# A minibinder and its interface with a bacterial cytoplasmic protein

The target was a bacterial cytoplasmic protein, or possibly one domain of it.

Target sequence: MKQKLLFLVFTDDACRQNHAFMYALECHALGHKVRLILEGPATACLNRLAEGGNFSQLFKRAKDSGLLEGACKTASGGCSTNEKDRDVAKIAGKEGLRLISDLDGHAGIGRFVESGYQIMIF

Starting binder sequence: GRESLEERYIRLALELADEFFRKYGDSPESFAIWFEINLIMARSQGDFFRDPARYARRIRRELDRLVREARRRS

Modelled complex:
């Protein structure tokens, strides 16, 4: 039976981030409807995309598969005036990743719960 | 700022993750257990919004059970 899964990634731990993307891709390959949101400290993972390593490959696969719902606007520094904070938001824009502000600048989960998504938190 | 029920749910999950991975490490077995507890939480997430404290106690018991079961299999 196909499920709807929202992977909500908060952790700044690289290993946990990698596994969240791996599980999201696996669930997608099994035929589930999968979306992934970067929240809180996890949004900083975008700084490492230029490195070309394992995470960059997982991210590209998730993006190409249409799994990336977006990143939290506030956590990505999209509302910040500090130049350093805006680096993550600039990378998100470059990658075509939406900055989500459903909940006063944050990405809420309510609309996904209302739509029948099971929330997977990392 | 005032913490919403949604934020409390997420905080519970993040606290559990930190405690769990700190204690058991980031082995493939640990991630399998974490994925399973996520499924249990997700399938019963409505119960959190009805009684957060009872829900949290139940989830901690379920996680302890999953760890014990994994140890018996190894």
């Amino acid at each position: 039976m196909k499920q709807k899964l929202l992977f909500l990634v908060f952790t700044d731990d690289a290993c946990r981030q990698n596994h969240a993307f791996m599980y999201a891709l696996e669930c997608h390959a099994l035929g589930h409807k999968v979306r992934l949101i970067l929240e809180g400290p996890a949004t900083a993972c975008l700084n490492r995309l230029a490195e070309g390593g394992n995470f960059s490959q997982l991210f590209k696969r998730a993006k190409d598969s249409g799994l990336l719902e977006g990143a939290c606007k506030t956590a990505s520094g999209g509302c910040s005036t500090n130049e350093k904070d805006r680096d993550v938001a600039k990378i998100a824009g470059k990658e075509g990743l939406r900055l989500i502000s459903d909940l006063d600048g944050h990405a809420g989960i309510g609309r996904f719960v209302e739509s029948g998504y099971q929330i997977m938190i990392f | 700022g005032r913490e919403s029920l949604e934020e409390r749910y997420i905080r519970l999950a993040l606290e559990l993750a930190d405690e769990f991975f700190r204690k058991y490490g980031d082995s493939p077995e640990s991630f399998a257990i974490w994925f399973e507890i996520n499924l249990i939480m997700a399938r019963s997430q409505g119960d959190f919004f009805r009684d957060p404290a009872r829900y949290a106690r139940r989830i901690r018991r379920e996680l302890d059970r999953l760890v014990r079961e994994a140890r018996r299999r190894s």

All structures and binding outcomes described here were computed, and none was measured.

## The connecting loop and the starts of the helices

The first variant introduced D26->S into the loop between the binder's first and second helices, where the aspartate had grazed target C15. The substitution was predicted to be tolerated, with no appreciable change. Serine made the same faint contact, suggesting that the negative charge contributed little. The starting design remained the template, the best design so far and the basis for each new variant.

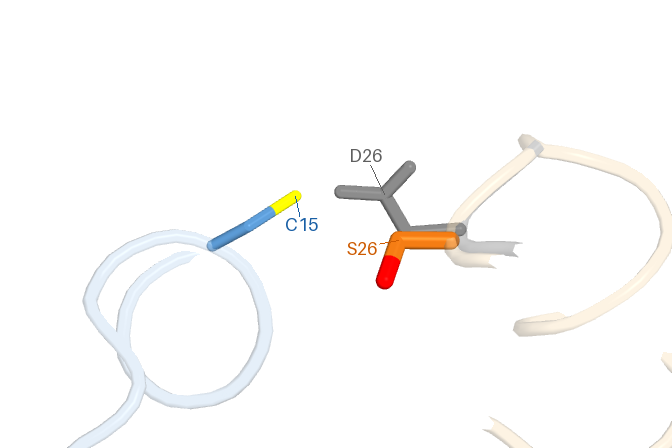
Binder substitution D26->S beside target C15, with the old side chain in gray, the new one in orange and target residues in blue. Here and below, any dashes link polar atoms that lie close in one sampled model; the text counts only contacts that most of the models share.

In the binder's second helix, A32->Q replaced an alanine that lay just within reach of target Y23. This was predicted to be tolerated but brought no gain, and it was not retained. Glutamine also met Y23 only lightly, so its extra length was probably accommodated without being put to use.

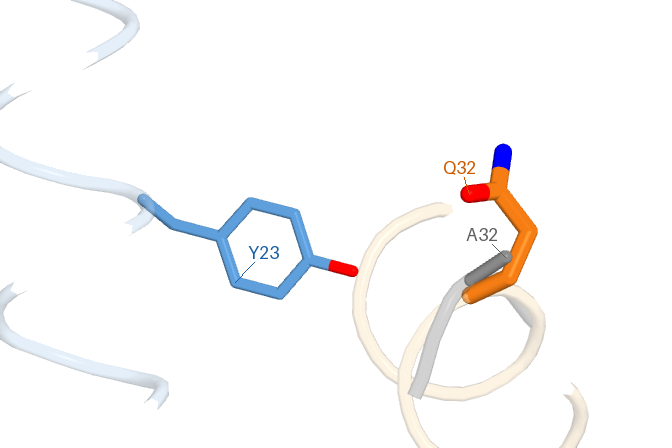
Binder substitution A32->Q beside target Y23.

D26->V returned to the loop aspartate and its marginal contact with target C15. The variant was predicted to be severely damaging and was discarded. It could not be placed reliably on the target. Because serine had been accepted, loss of the charge was an unlikely cause. Valine branches immediately next to the backbone, and it may have disfavored the conformation that this loop required.

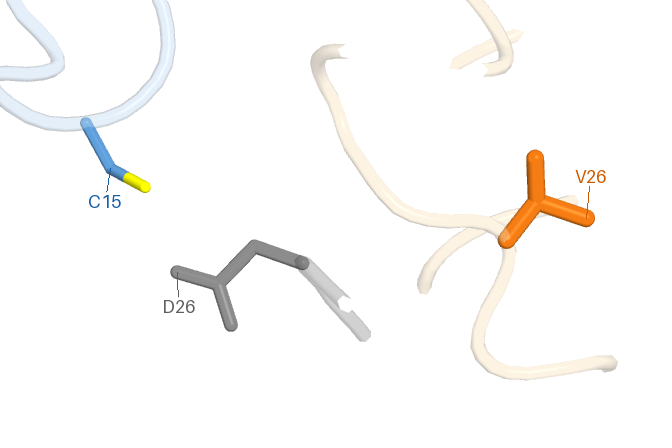
Binder substitution D26->V near target C15, with the variant superimposed on the template's pose.

Near the start of the binder's first helix, E6->I altered a glutamate that rested against I109 in a target loop. The prediction was that isoleucine would be tolerated, leaving the template unchanged. It preserved the contact with I109. The hydrocarbon portion of glutamate may already have supplied what packing this site could use.

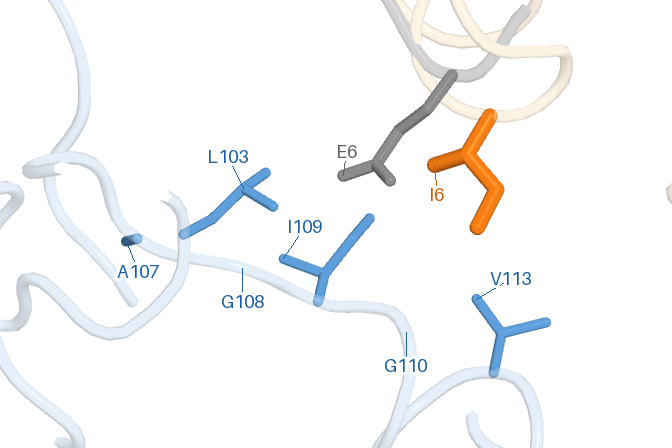
Binder substitution E6->I with target L103, A107, G108, I109, G110 and V113.

## The helical faces against the target's strand and helices

A42->V enlarged a residue of the binder's second helix that sat against Q118, on the target strand running from Q118 to F122. The substitution was predicted to be damaging and was set aside. No dependable binding arrangement emerged. The helix may have approached the strand too closely to admit two more methyl groups, and valine also favors helices less than alanine does.

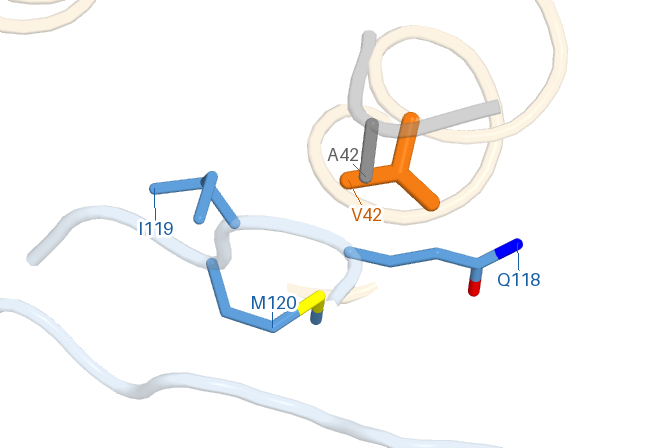
Binder substitution A42->V with target Q118, I119 and M120.

Binder F35, in the same helix, lay among target F7, Y23, C27 and M120. Its substitution, F35->L, was predicted to be damaging, and phenylalanine was kept. Leucine still reached Y23 but lost F7, C27 and M120. Hydrophobicity alone thus seemed insufficient: the broad aromatic ring probably spanned a pocket between the target's helix and strands that leucine could only partly fill.

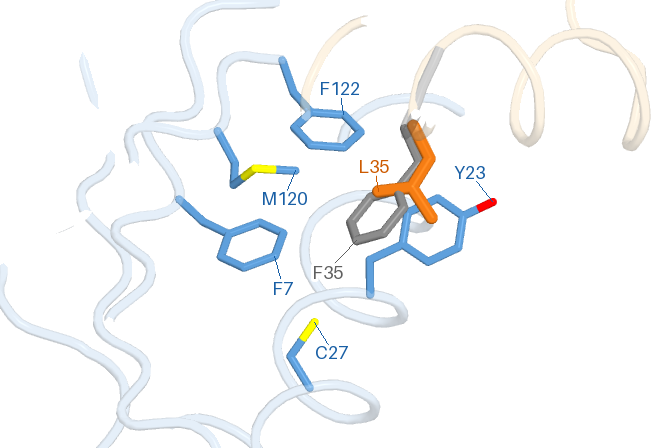
Binder substitution F35->L with target F7, Y23, C27, M120 and F122.

The next variant carried D18->P in the binder's first helix, where the aspartate had formed a salt bridge with target R16. Proline was predicted to be damaging and was not adopted. Only a glancing contact with R16 remained. Loss of the charge pair was a plausible cause, but proline also lacks the amide hydrogen needed within a helix, and this variant could not separate the two effects.

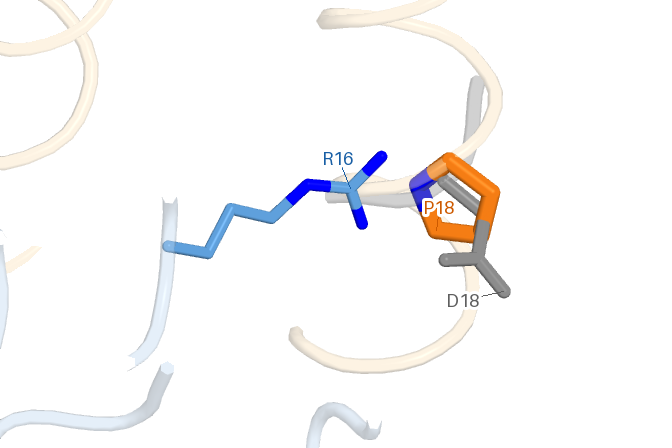
Binder substitution D18->P beside target R16.

R43->N shortened a residue of the binder's second helix that had only skimmed target Q118. Predicted to be tolerated, it left the design about where it had been and was not carried forward. Asparagine formed a hydrogen bond with Q118. A polar contact at the edge of an interface competes with water, which might explain why the new bond yielded no net benefit.

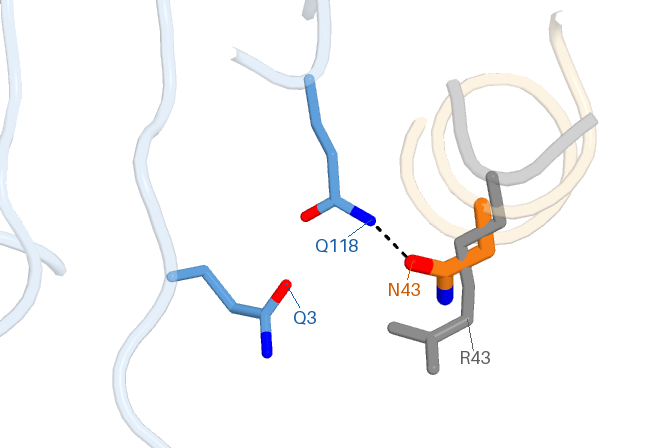
Binder substitution R43->N with target Q3 and Q118.

In the binder's first helix, L14->V changed a leucine that bridged target F10 and I121. The smaller residue was predicted to be tolerated, without improving on the template. Valine held on to F10 but no longer reached I121, and elsewhere binder F35 lost contact with target C27. A compact nonpolar side chain against F10 appeared to be enough, perhaps because binder Y9, I10 and A13 also covered I121.

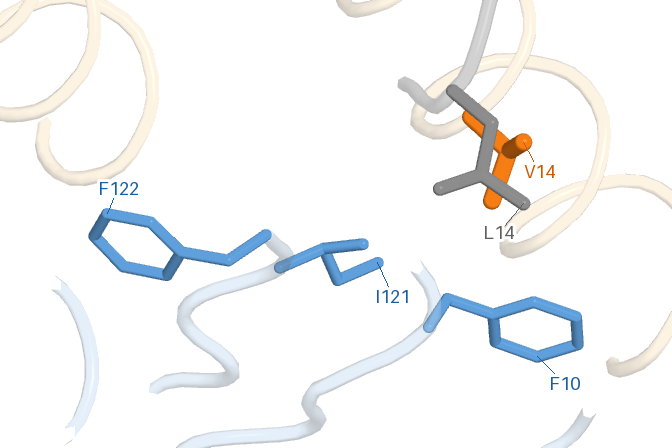
Binder substitution L14->V with target F10, I121 and F122.

Binder N38, in the second helix, lay against target M120 and hydrogen-bonded to the backbone of target I121. Exchanging it through N38->Y was predicted to be highly damaging, so asparagine stayed. The variant had no well-defined position on the target. A short amide is well suited to pairing with the exposed backbone of a strand, whereas tyrosine probably both forfeited that bond and crowded the closely fitted surfaces.

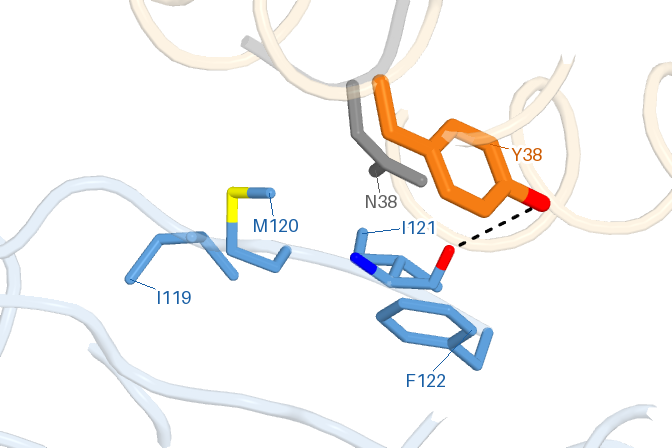
Binder substitution N38->Y with target I119, M120, I121 and F122.

## The surface around target V113 and I121

Further along the binder's second helix, Q45->R replaced a glutamine that hydrogen-bonded to the backbone of target Y117. The substitution was predicted to be strongly advantageous, and this variant became the template. Arginine gave up the hydrogen bond and made only light contact with target I109 and V113. Elsewhere, binder F31 gained contact with target Y23 and the backbone of binder A32 formed a hydrogen bond to that tyrosine, while binder I10 lost target L8. The arginine's own contacts did not explain so large an effect, although the distant changes suggested a small reseating of the binder.

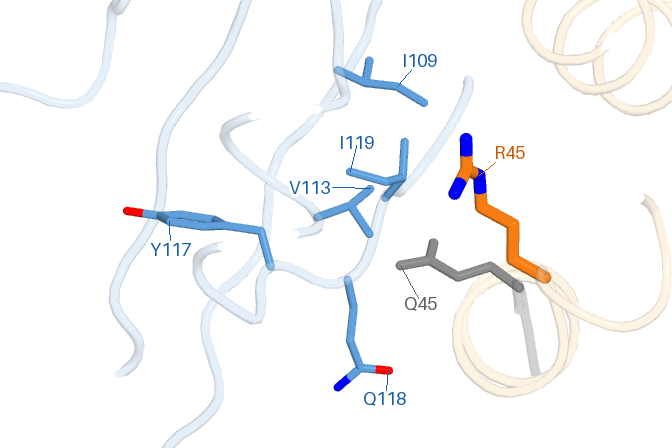
Binder substitution Q45->R with target I109, V113, Y117, Q118 and I119.

On this template, L14->F put an aromatic ring in place of the binder leucine that contacted target F10 and I121. The predicted effect was severely damaging, and the substitution was dropped. The complex could no longer be modelled with confidence. Given the earlier tolerance of valine, the site seemed to accept a reduction in volume more readily than a larger, rigid side chain.

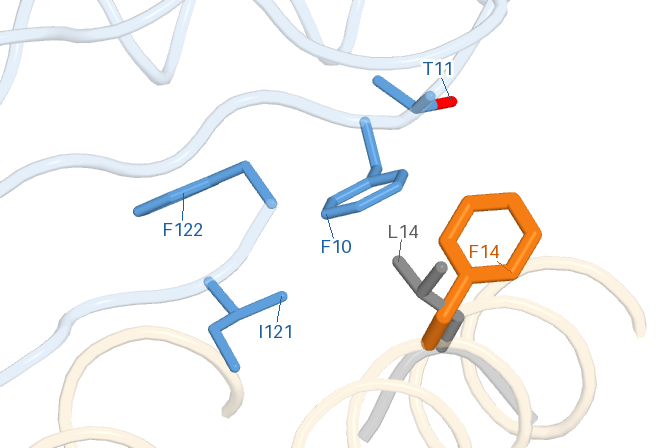
Binder substitution L14->F with target F10, T11, I121 and F122.

A17->S added a hydroxyl group to an alanine of the binder's first helix that brushed target R16. Serine was predicted to be tolerated, with too little difference to displace the template. The slight contact with R16 persisted. Binder F31 lost target Y23, and binder E6 lost a hydrogen bond that it had made in the template to the backbone of target I109. Neither interaction therefore appeared essential.

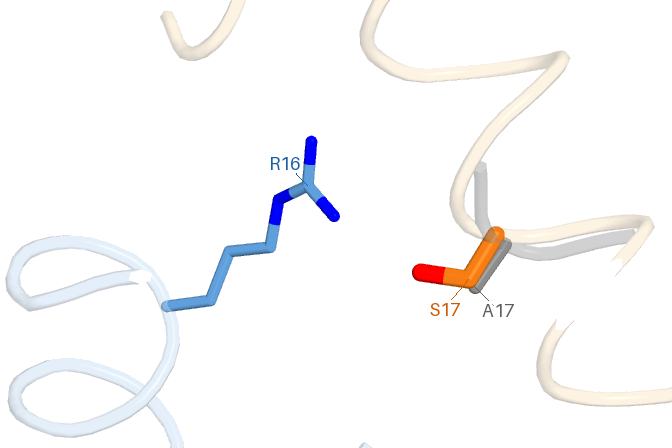
Binder substitution A17->S beside target R16.

One helical turn earlier, binder A13 sat directly against target I121. The variant A13->K was predicted to be very damaging and was rejected. No credible docked structure was obtained. Lysine probably forced a long, charged side chain into a nonpolar space that suited a methyl group, although size and charge could not be assessed separately.

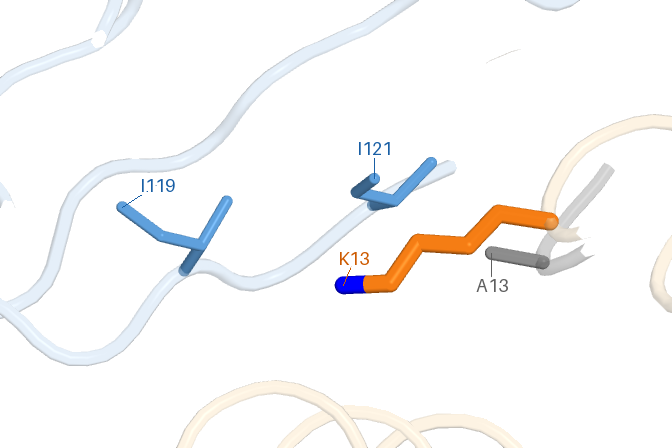
Binder substitution A13->K with target I119 and I121.

E7->L changed a glutamate of the binder's first helix that had made marginal contact with target H106. This substitution was predicted to be damaging, and E7 was retained. Leucine settled against target L103, binder I10 gained target L8 and I109, and binder R45 fitted more closely against target V113. At the other end of the interface, however, target Y23 lost both its contact with binder F31 and its hydrogen bond to the A32 backbone. The added packing may have tilted the binder away from Y23, so that new hydrophobic contacts did not produce a better overall fit.

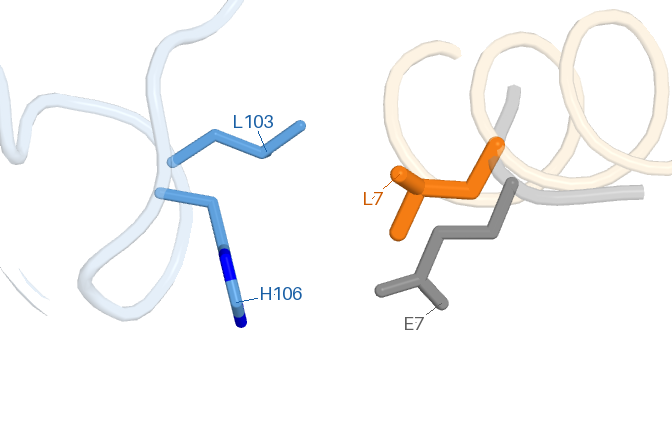
Binder substitution E7->L with target L103 and H106.

## The region of target F10, C15 and R16

D26->S was examined again in the template containing R45, where the binder's loop aspartate now lay firmly against target C15. It was predicted to be tolerated, with essentially no change, and was not kept. Serine touched C15 more weakly, and binder E6 lost its hydrogen bond to the target I109 backbone. Even in this closer arrangement, the aspartate seemed to contribute little.

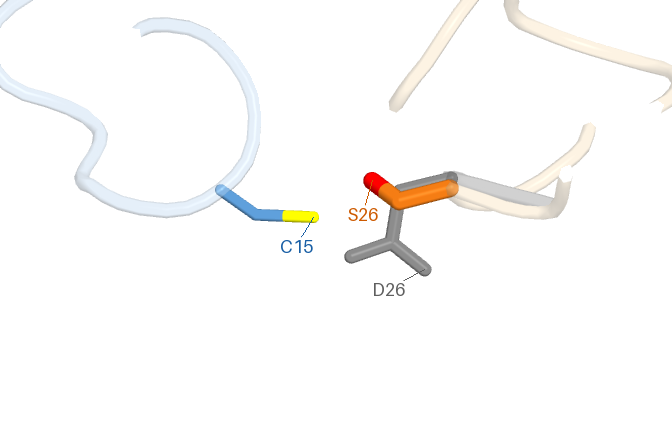
Binder substitution D26->S beside target C15, in the template containing R45.

L14->E introduced a negative charge at the binder leucine lying between target F10 and I121. Glutamate was predicted to be severely damaging, and the template stood. It still contacted F10 but lost I121, while binder I10 regained target L8. Valine had also lost I121 without a penalty, so the likelier cause was the cost of removing a carboxylate from water in nonpolar surroundings. Taken together, the substitutions at this position pointed to a need for an aliphatic residue of moderate size.

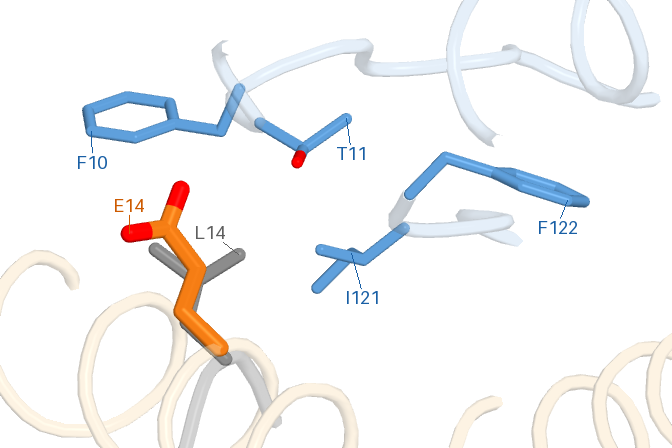
Binder substitution L14->E with target F10, T11, I121 and F122.

In the binder's loop, D26->Y replaced the aspartate whose only target partner was C15. The variant was predicted to be advantageous and was adopted as the template, now carrying both Y26 and R45. Tyrosine lay against target D13, C15 and R16 and formed hydrogen bonds with D13 and R16. Binder I10 also gained contact with target I121, whereas the bond from binder E6 to the target I109 backbone and the contact of binder F31 with target Y23 were lost. Tyrosine probably reached surface that aspartate and serine were too short to use, combining a ring for packing with a polar tip. Unlike valine, it added bulk without branching next to the backbone.

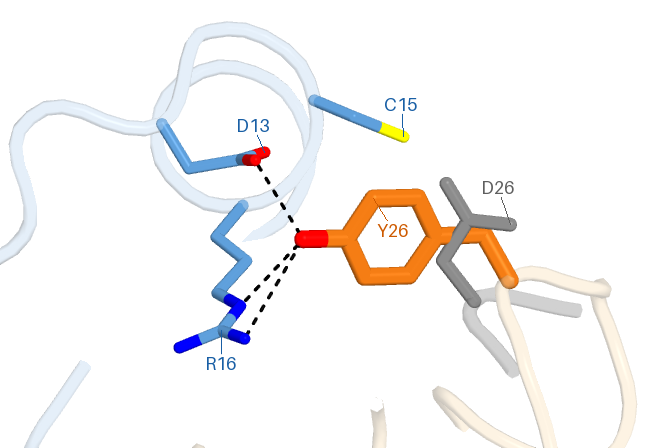
Binder substitution D26->Y with target D13, C15 and R16.

Near the start of the binder's second helix, F31->V altered a phenylalanine that covered target C15, R16 and H19. It was predicted to be severely damaging and was not incorporated. The variant's placement on the target was uncertain. Valine was probably too short to cover this stretch of target helix, and its removal of the ring may have left a gap beside binder Y26.

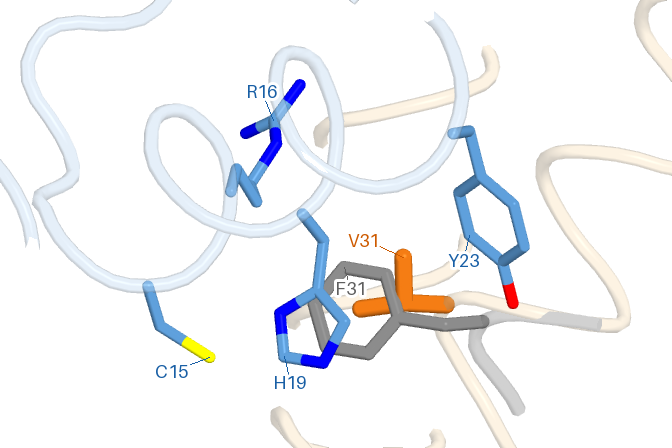
Binder substitution F31->V with target C15, R16, H19 and Y23.

## What the predictions favored at this interface

The best design overall combined Q45->R and D26->Y. It was predicted to bind far better than the starting design, and its interface was modelled with confidence.

Final binder sequence: GRESLEERYIRLALELADEFFRKYGYSPESFAIWFEINLIMARSRGDFFRDPARYARRIRRELDRLVREARRRS

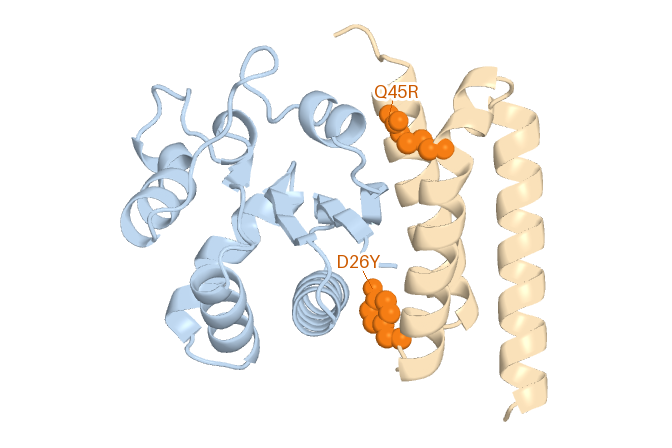
The final complex, with the target in pale blue, the binder in pale orange and the side chains that differ from the starting design as orange spheres.

Along the target strand from Q118 to F122, the predictions favored a close fit. Alanine suited binder positions 13 and 42, and leucine or valine suited position 14, beside target F10. Binder N38 and W34 hydrogen-bonded to the backbone of target I121, with Y9, I10 and L39 adding nonpolar contacts. Of these five, only N38 was tested by substitution.

Against the target's helical surface, the predictions favored aromatic binder residues: F35 in the pocket of F7, Y23, C27 and M120, F31 over C15, R16 and H19, and Y26 reaching D13, C15 and R16. Target R16 was also met by binder F21 and by the salt bridge from D18. Arginine was preferred to glutamine at binder position 45, where it finally rested against target V113, although the reason remained unclear. Binder positions 6, 17, 32 and 43 accepted the substitutions tried without benefiting from them.

The predictions argued against added bulk at binder positions 13, 14, 38 and 42, charge against the nonpolar patch of target F10 and I121, and smaller aliphatic residues in place of binder F31 or F35. They also disfavored proline at binder position 18, valine at 26 and leucine at 7, where additional local packing came with a poorer predicted outcome.